Q: The target is a HipA-like C-terminal domain-containing protein from Streptococcus: MKKELAEIGFSEAELDSIFARLFEIDRLTLNVDRHWNNFGIIFSKDEPPYLLTLFDFGYSLGVTFPRTMPTHVAIRKSKAMTVSKSFDKQCELAGTFSFDIQDSFIEFLKNRKTREAHIFLSRINKYYN

The starting design is a 76-residue minibinder: MVSEEVKELMKEVLEERRRTGGDPEATRRVVQEAVARLLRRKGLDDLSDDDLIVIFLAFVLPEREIEALIELLEAE

The two are predicted to dock like this:
Amino acid sequence: MKKELAEIGFSEAELDSIFARLFEIDRLTLNVDRHWNNFGIIFSKDEPPYLLTLFDFGYSLGVTFPRTMPTHVAIRKSKAMTVSKSFDKQCELAGTFSFDIQDSFIEFLKNRKTREAHIFLSRINKYYN
Amino acid sequence: MVSEEVKELMKEVLEERRRTGGDPEATRRVVQEAVARLLRRKGLDDLSDDDLIVIFLAFVLPEREIEALIELLEAE
Repeated sequence: MKKELAEIGFSEAELDSIFARLFEIDRLTLNVDRHWNNFGIIFSKDEPPYLLTLFDFGYSLGVTFPRTMPTHVAIRKSKAMTVSKSFDKQCELAGTFSFDIQDSFIEFLKNRKTREAHIFLSRINKYYN
Repeated sequence: MVSEEVKELMKEVLEERRRTGGDPEATRRVVQEAVARLLRRKGLDDLSDDDLIVIFLAFVLPEREIEALIELLEAE
């Protein structure tokens, strides 16, 4: 695969950058269903390749677990699946990446009362203190 | 399922980011204002977890990836 992409002018570094963003999204949202059919990379002559992320809304932020399950248990039981069971390992393999997460989004999450918002805030705090 | 209101927010964000030439500070302000307008129209507790993730992506994705996401959401 990498050799074929190099023949059309696509570099390993560009692939790593795309996967780093994808895996960081999955690590923050606790997406447990990111198999190889749940995203795309678009190639064209006239622009850099870009990520096409598909959302499966039934598999992120702990929504597959019973509503009575505590937040910390739902986080602990969530596992990655693309190239590792560990979200952290996936991010390490693709390279370090950090989003610029706005304080206004953090404040937005703090004002919601749902387990999903609490999980999301907990993930952001863990990696972006 | 992403709500129609959040799909409209994404389009507003894309249009305004194009007007400002993609400047990071202007982008931040555009997204903040769009979210504030959404919350005045739709109660905070009416947003789904899908809506939360898409709003997050509006803050953090490059314009080209936001455009691609909008096309997917509209095709559904």

Where do they meet?

A: The binder's third helix lies against a hydrophobic target surface including Phe55, Phe99, Phe105 and Phe108. Its second helix and following loop run from target Gln102 to Arg112, while its fourth helix meets Arg21 and the Tyr50 strand. All structures and binding outcomes here are computed, not measured.

Q: Mutated residues are the binder's, and their contacts the target's. What about Asp49 to Leu, Leu52 to Gln and Ile55 to Ala, in the third helix?

A: Asp49 sits near like-charged Glu116, Leu52 touches Phe108, Leu109 and Ala117, and Ile55 touches Phe105 and Phe108. The variant comes out far behind in the prediction, with no reliable placement. Losing two hydrophobic side chains probably outweighs any relief from repulsion.

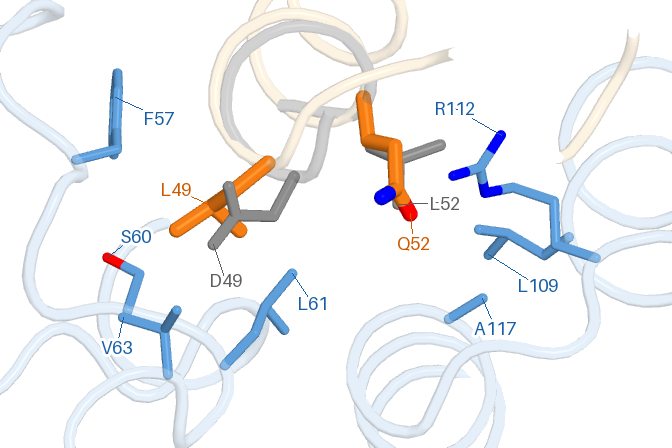
Leu52 to Gln and Asp49 to Leu near target Leu109 and Arg112, with old side chains gray, new ones orange and target residues blue. In every panel, a dashed line is a polar contact in that particular model; a bond that most other predictions lack is treated as absent in the text.

Q: Met1 to Ala, Val60 to Ala and Glu65 to Ser?

A: Met1 has no lasting contact and Val60 touches Phe99. Glu65 forms a salt bridge with Arg21 and hydrogen-bonds to Leu51's backbone. The prediction puts this far behind the start, without a dependable pose. The shorter side chains may not reach those partners.

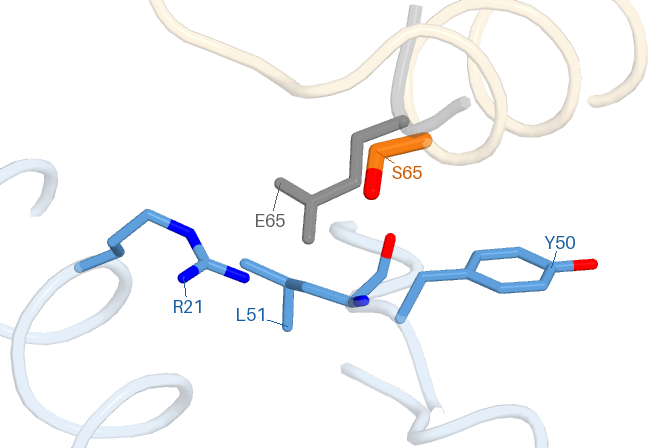
Glu65 to Ser, overlaid on the earlier pose, with target Arg21, Tyr50 and Leu51.

Q: Ser3 to Thr and Phe59 to Met?

A: Ser3 is off the interface, and Phe59 rests against Gln102 and Phe105. This variant comes out ahead in the prediction and becomes the reference. Met59 keeps both partners and Thr3 gains none. Flexible methionine may fit more easily, but the contacts don't explain the gain.

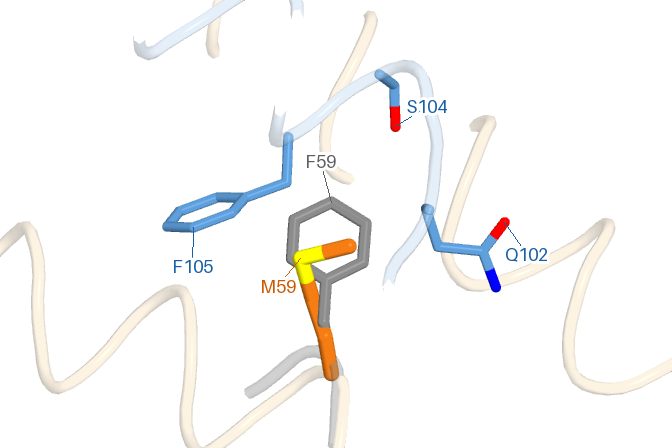
Phe59 to Met, with target Gln102, Ser104 and Phe105.

Q: Asp50 to Gln, Phe56 to Tyr and Leu72 to Met?

A: Asp50 and Leu72 only graze the target, while Phe56 fills a pocket of Leu28, Phe99, Ile101, Phe105 and Phe120. The variant falls behind in the prediction. The binder docks differently, with Tyr56 hydrogen-bonding to Asp26, Asn31 and Arg34. Its hydroxyl may be unwelcome in the oily pocket.

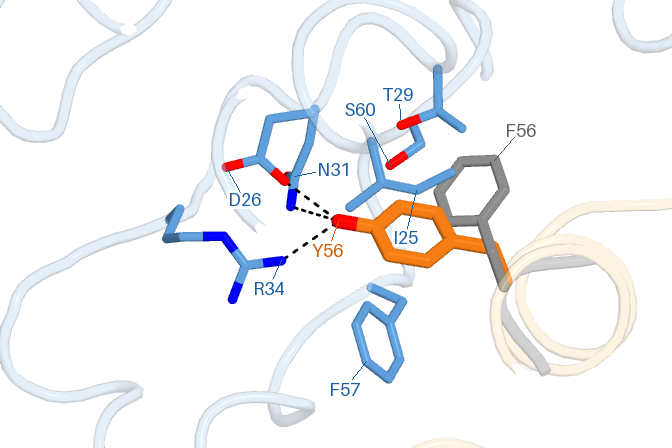
Phe56 to Tyr, old binder overlaid on the new pose, with target Asp26, Asn31 and Arg34.

Q: Gln32 to Arg and Phe56 to Leu?

A: Gln32, in the second helix, brushes Gln102 and Ser104, and Phe56 occupies its pocket. The prediction comes out about level, so the reference stays. In a different pose, Arg32 pairs with target Asp56, and Leu56 touches Thr29 and Phe57. These new contacts may offset those lost.

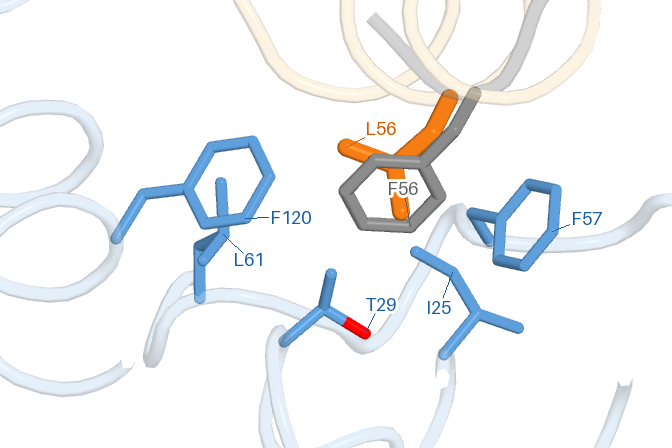
Phe56 to Leu, old binder overlaid on the new pose, with target Thr29 and Phe57.

Q: Gln32 to Arg, Leu44 to Pro and Leu72 to Met?

A: Gln32 and Leu72 make glancing contacts, and Leu44's backbone hydrogen-bonds to Arg112. Coming out ahead in the prediction, this becomes the reference. Arg32 forms a salt bridge with Asp100, Pro44 keeps the backbone bond while resting on Asn111 and Arg112, and Met72 covers target Leu52, Thr53 and Leu54. Fuller contact around the edges probably helps, though no single mutation can be credited.

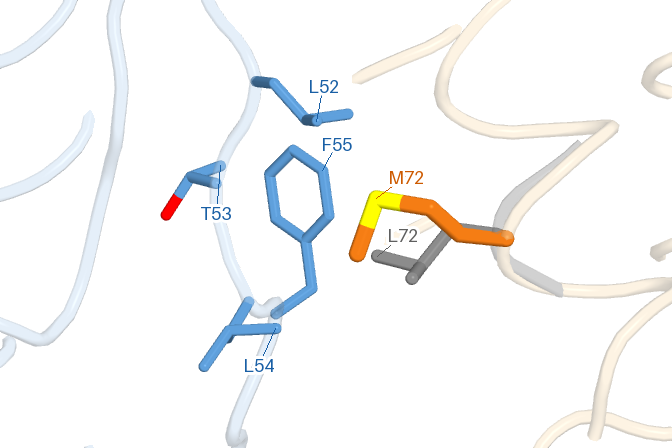
Leu72 to Met, with target Leu52, Thr53, Leu54 and Phe55.

Q: Arg32 to Glu and Glu65 to Gln?

A: The old residues pair with Asp100 and Arg21, respectively. The variant roughly ties in the prediction and isn't kept. Both salt bridges go, but Glu32 still touches Gln102, and Gln65 hydrogen-bonds to the backbones of Leu51 and Thr53. Neither bridge seems essential, perhaps because new hydrogen bonds compensate.

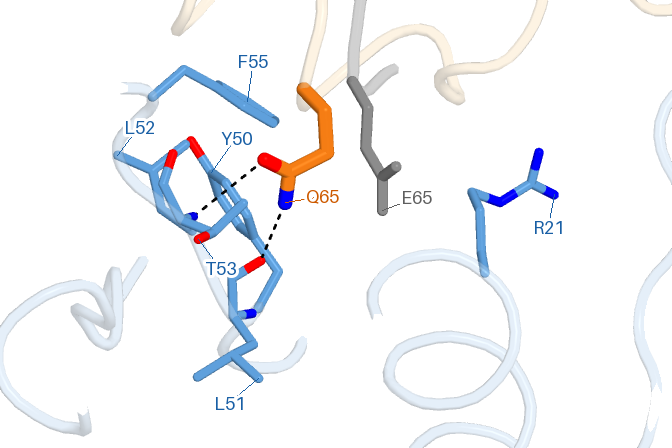
Glu65 to Gln, with target Arg21, Leu51 and Thr53.

Q: Leu52 to Lys and Phe56 to Trp?

A: Binder Leu52 lies against Phe108 and Arg112, and Phe56 sits in the pocket. This lands far behind in the prediction. The binder relocates, leaving Lys52 near like-charged Arg21 and Trp56 against Ile25, Phe57 and Phe99. Added charge and bulk probably both fit the original surface poorly.

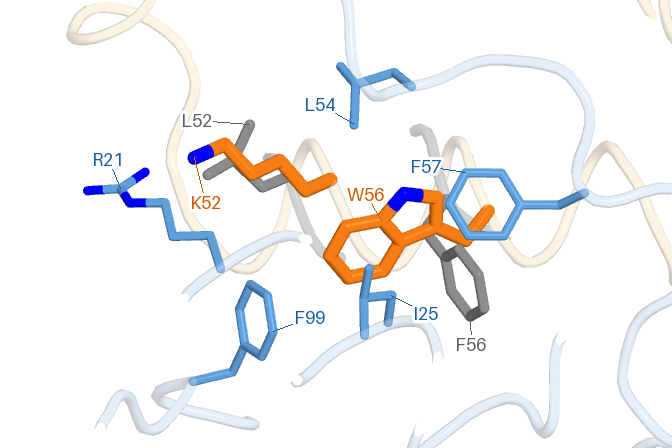
Phe56 to Trp and Leu52 to Lys, old binder overlaid on the new pose, with target Arg21, Ile25 and Phe99.

Q: Leu47 to Phe and Asp50 to Glu?

A: Leu47, in the loop, touches Phe108 and bonds to Arg112 through its backbone, while Asp50 touches Phe57. The prediction leaves the variant well behind. The pose shifts, Phe47 lacks that backbone bond, Glu50 approaches like-charged target Asp56, and binder Arg32 loses Asp100. Crowding or repulsion could be responsible.

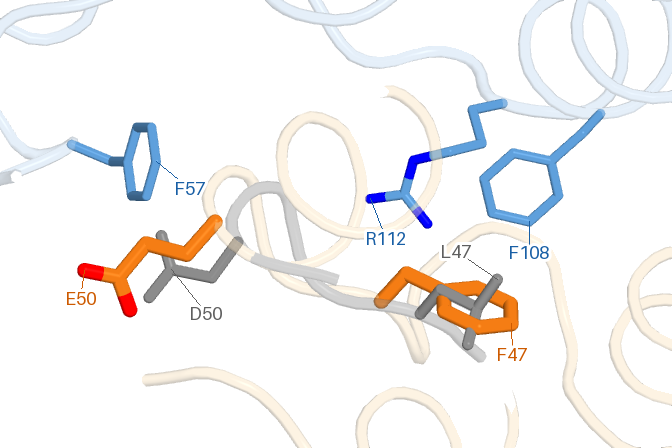
Leu47 to Phe and Asp50 to Glu, with target Phe57, Phe108 and Arg112.

Q: Leu39 to His and Leu57 to Trp?

A: Leu39 covers Ser104, Phe105 and Phe108, and Leu57 meets Ile25 and Phe55. The pair comes out far behind in the prediction. Trp57 adds contact with target Phe57, but the binder slides and His39 scarcely reaches the target. A larger ring apparently cannot make up for disturbed packing.

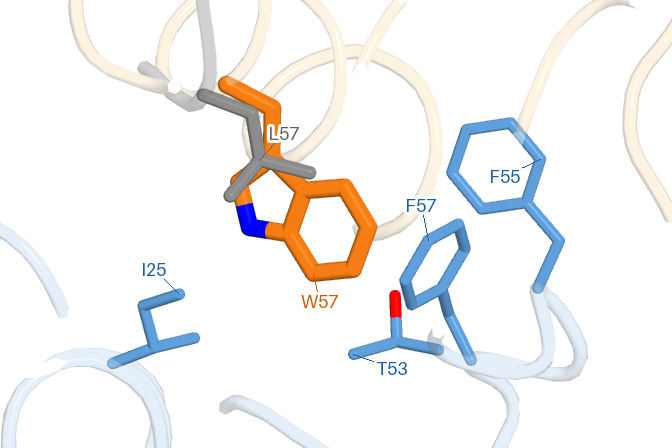
Leu57 to Trp, with target Ile25, Phe55 and Phe57.

Q: Arg32 to Asp, Asp45 to Glu and Leu47 to Ser?

A: Arg32 pairs with Asp100, Asp45 skims Arg112, and Leu47 rests on Phe108. The variant trails the reference in the prediction. Asp32 hydrogen-bonds to Gln102 and Ser104, Glu45 grazes Lys113, and Ser47 bonds to Arg112 but leaves Phe108. Binder Leu39 also loses Ser104 and Phe105, so reduced hydrophobic packing is a plausible cause.

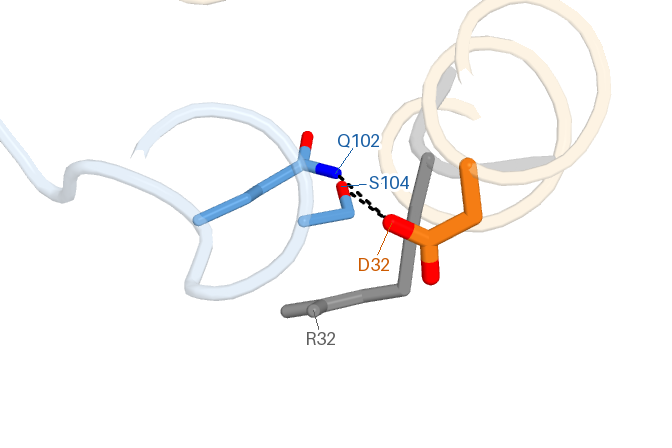
Arg32 to Asp, old binder overlaid on the new pose, with target Gln102 and Ser104.

Q: Arg32 to Trp, Leu39 to Val and Leu61 to Phe?

A: Arg32 meets Asp100 and Gln102, Leu39 spans Ser104, Phe105 and Phe108, and binder Leu61 brushes Ile25 and Phe55. In the prediction, this drops far behind. Trp32 spreads over Gln102, Ser104 and Phe105, and Phe61 touches Ile25 and Thr53, but Val39 retains only Phe108. Valine may be too short here.

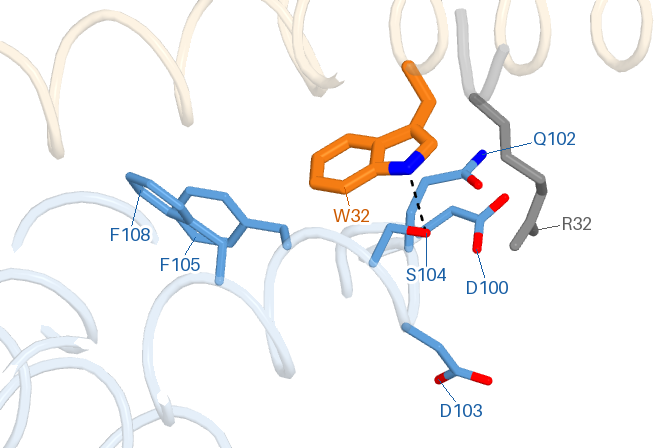
Arg32 to Trp, with target Asp100, Gln102, Ser104 and Phe105.

Q: Pro44 to Ile, Leu47 to Tyr and Phe56 to Glu?

A: Both loop residues hold Arg112 through their backbones, and Phe56 fills the pocket. The variant ends up far behind in the prediction. In another pose, the loop residues leave Arg112 and Glu56 hydrogen-bonds to Ser60. Burying a charge in the hydrophobic pocket would likely be costly.

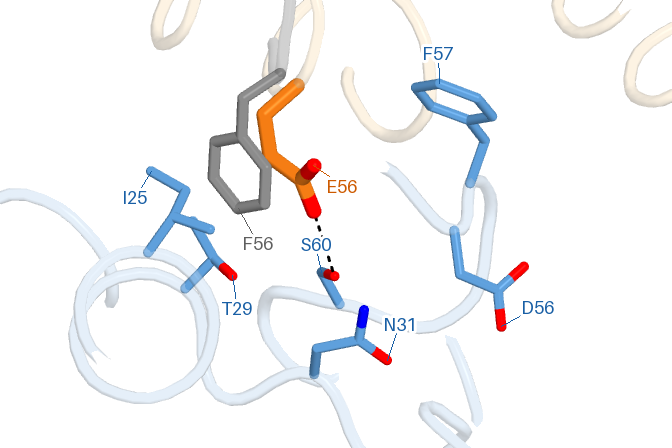
Phe56 to Glu, old binder overlaid on the new pose, with target Ile25, Thr29 and Ser60.

Q: Thr27 to Asp, Asp45 to Glu and Phe56 to Leu?

A: Thr27 has no regular partner, Asp45 skims Arg112, and Phe56 is in the pocket. The prediction places this ahead, making it the reference. Asp27 stays off the interface, Glu45 hydrogen-bonds to Lys113's backbone, and Leu56 touches Leu28, Phe99 and Phe120. Binder Ile53, Met59 and Val60 gain contacts, so the helix may settle better. Glu45 and Leu56 each appeared earlier without a gain, suggesting that context matters.

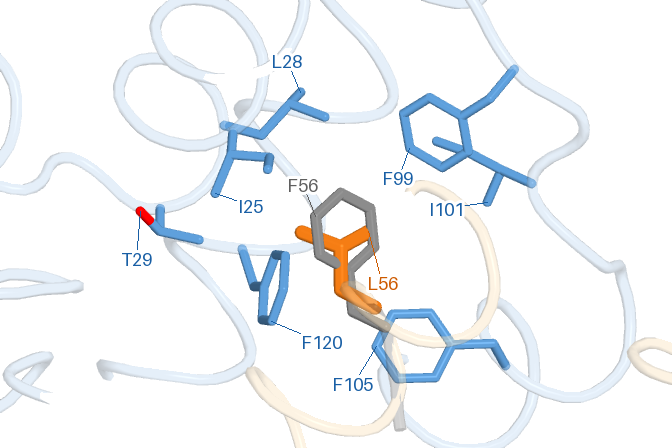
Phe56 to Leu, with target Leu28, Phe99 and Phe120.

Q: Leu39 to Tyr, Gly43 to Tyr and Arg64 to Phe?

A: Leu39 lies on Phe105 and Phe108, Gly43 grazes Phe108, and Arg64 bonds to Glu47 and Tyr50. This comes out far behind in the prediction. The binder reorients, with Tyr39 on Leu54, Tyr43 on Tyr50 and Phe64 lacking a stable partner. The rings may crowd the original fit, and phenylalanine cannot replace arginine's polar bonds.

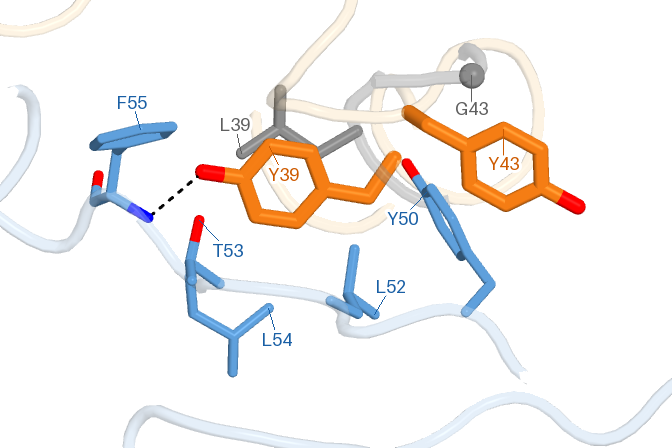
Leu39 to Tyr and Gly43 to Tyr, old binder overlaid on the new pose, with target Tyr50 and Leu54.

Q: Leu39 to Gln, Glu65 to Asp and Leu73 to Ile?

A: Leu39 covers Phe105 and Phe108, Glu65 holds Arg21 and Leu51, and Leu73 touches Phe55. The prediction has the variant trailing by a wide margin. The pose changes, moving Gln39 to target Leu52 and Leu54 and pairing Asp65 with Arg112, while Ile73 loses contact. Glutamine may be too polar for the aromatic patch, and aspartate too short for the strand.

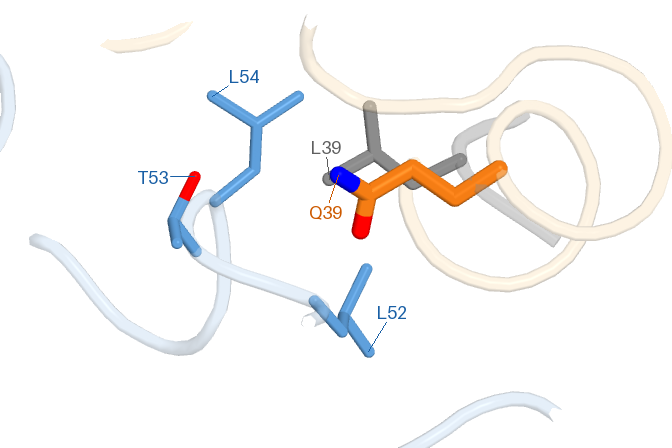
Leu39 to Gln, old binder overlaid on the new pose, with target Leu52, Thr53 and Leu54.

Q: Leu52 to Glu, Met59 to Ile and Met72 to Tyr?

A: Binder Leu52 nestles among Phe105, Phe108, Leu109, Arg112 and Phe120. Met59 touches Phe99, Gln102 and Phe105, and Met72 the strand around Thr53. The variant falls far behind in the prediction. Docked differently, Glu52 pairs with Arg21, Ile59 meets Phe57, and Tyr72 reaches Phe105 and Phe108. As with glutamine and lysine, polarity at position 52 is a likely problem.

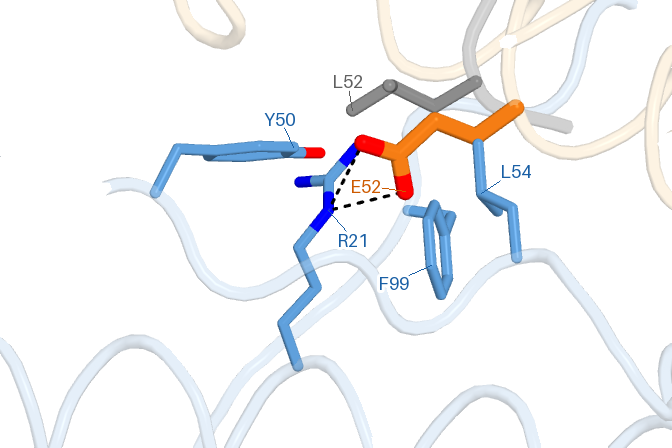
Leu52 to Glu, old binder overlaid on the new pose, with target Arg21 and Leu54.

Q: Asp49 to Glu, Leu56 to Ile and Ala68 to Asn?

A: Asp49 now pairs with Arg112, Leu56 sits in the pocket, and Ala68 touches Tyr50. These come out far behind in the prediction. In a new pose, Glu49 lies on Phe99, Ile56 meets Ile25, Thr29 and Phe57, and Asn68 hardly makes contact. Side-chain shape may matter, but the contacts single out no cause.

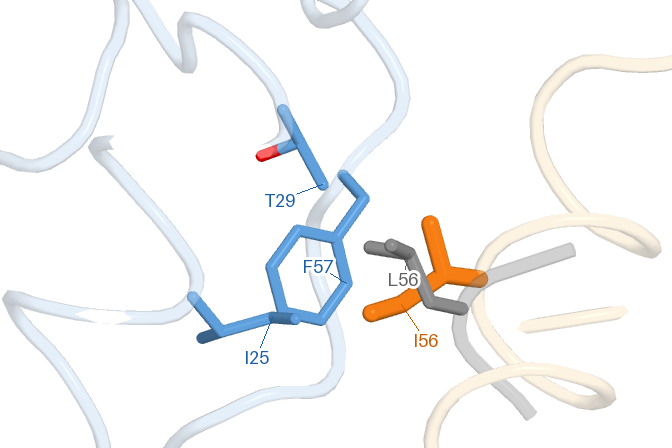
Leu56 to Ile, old binder overlaid on the new pose, with target Ile25, Thr29 and Phe57.

Q: Leu39 to Ile, Pro44 to Val and Glu65 to Ala?

A: Leu39 covers Phe105 and Phe108, Pro44 meets Asn111 and Arg112, and Glu65 holds Arg21 and Leu51. The prediction puts the variant far behind, with no trustworthy pose. Alanine cannot make Glu65's side-chain bonds, and the other mutations may disturb the helix and loop.

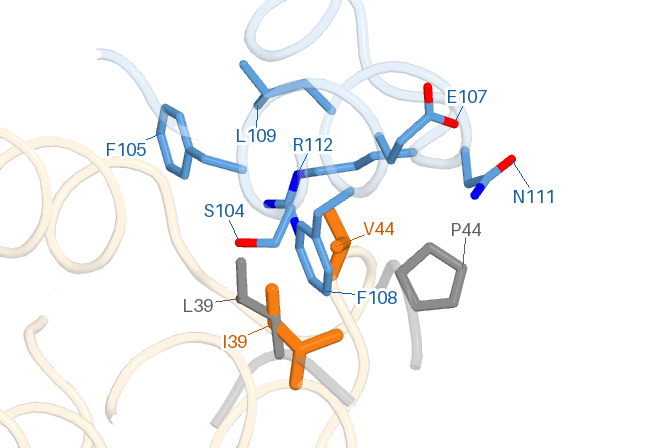
Pro44 to Val and Leu39 to Ile, overlaid on the earlier pose, with target Phe108, Asn111 and Arg112.

Q: Which design is best overall?

A: The reference carrying Thr3, Asp27, Arg32, Pro44, Glu45, Leu56, Met59 and Met72, which comes out far ahead of the start, with a confidently predicted interface: MVTEEVKELMKEVLEERRRTGGDPEADRRVVREAVARLLRRKGPEDLSDDDLIVILLAMVLPEREIEALIEMLEAE

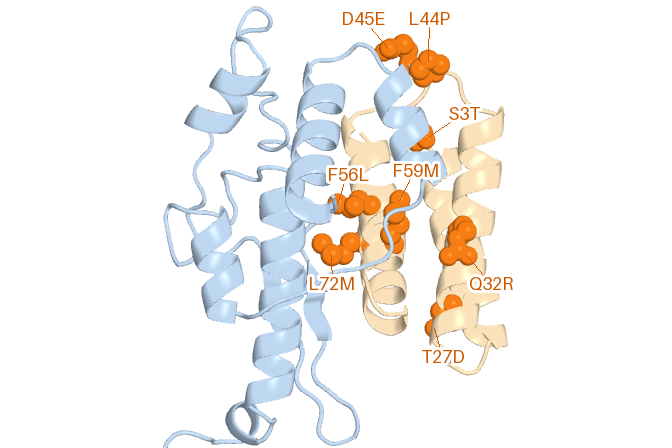
The final complex, target pale blue and binder pale orange, with side chains that differ from the start as orange spheres.

Q: What does this target want from a binder?

A: The predictions favor a hydrophobic center, with binder Leu39 and Leu52 against target Phe105 and Phe108, Leu56 in the pocket by Phe99 and Phe120, and Met59 beside Phe105. Around it, they favor binder Pro44 and Leu47 holding target Arg112, Arg64 pairing with Glu47, glutamate or glutamine at 65 bonding to Leu51's backbone, and Met72 along the strand. Binder position 32 seems tolerant of either charge.

They disfavor polar residues at binder positions 39 and 52, tyrosine, tryptophan or glutamate at 56, bulky rings at 47, and short side chains at 65. Even leucine to isoleucine deserves caution. Because mutations come in groups, each preference remains an inference.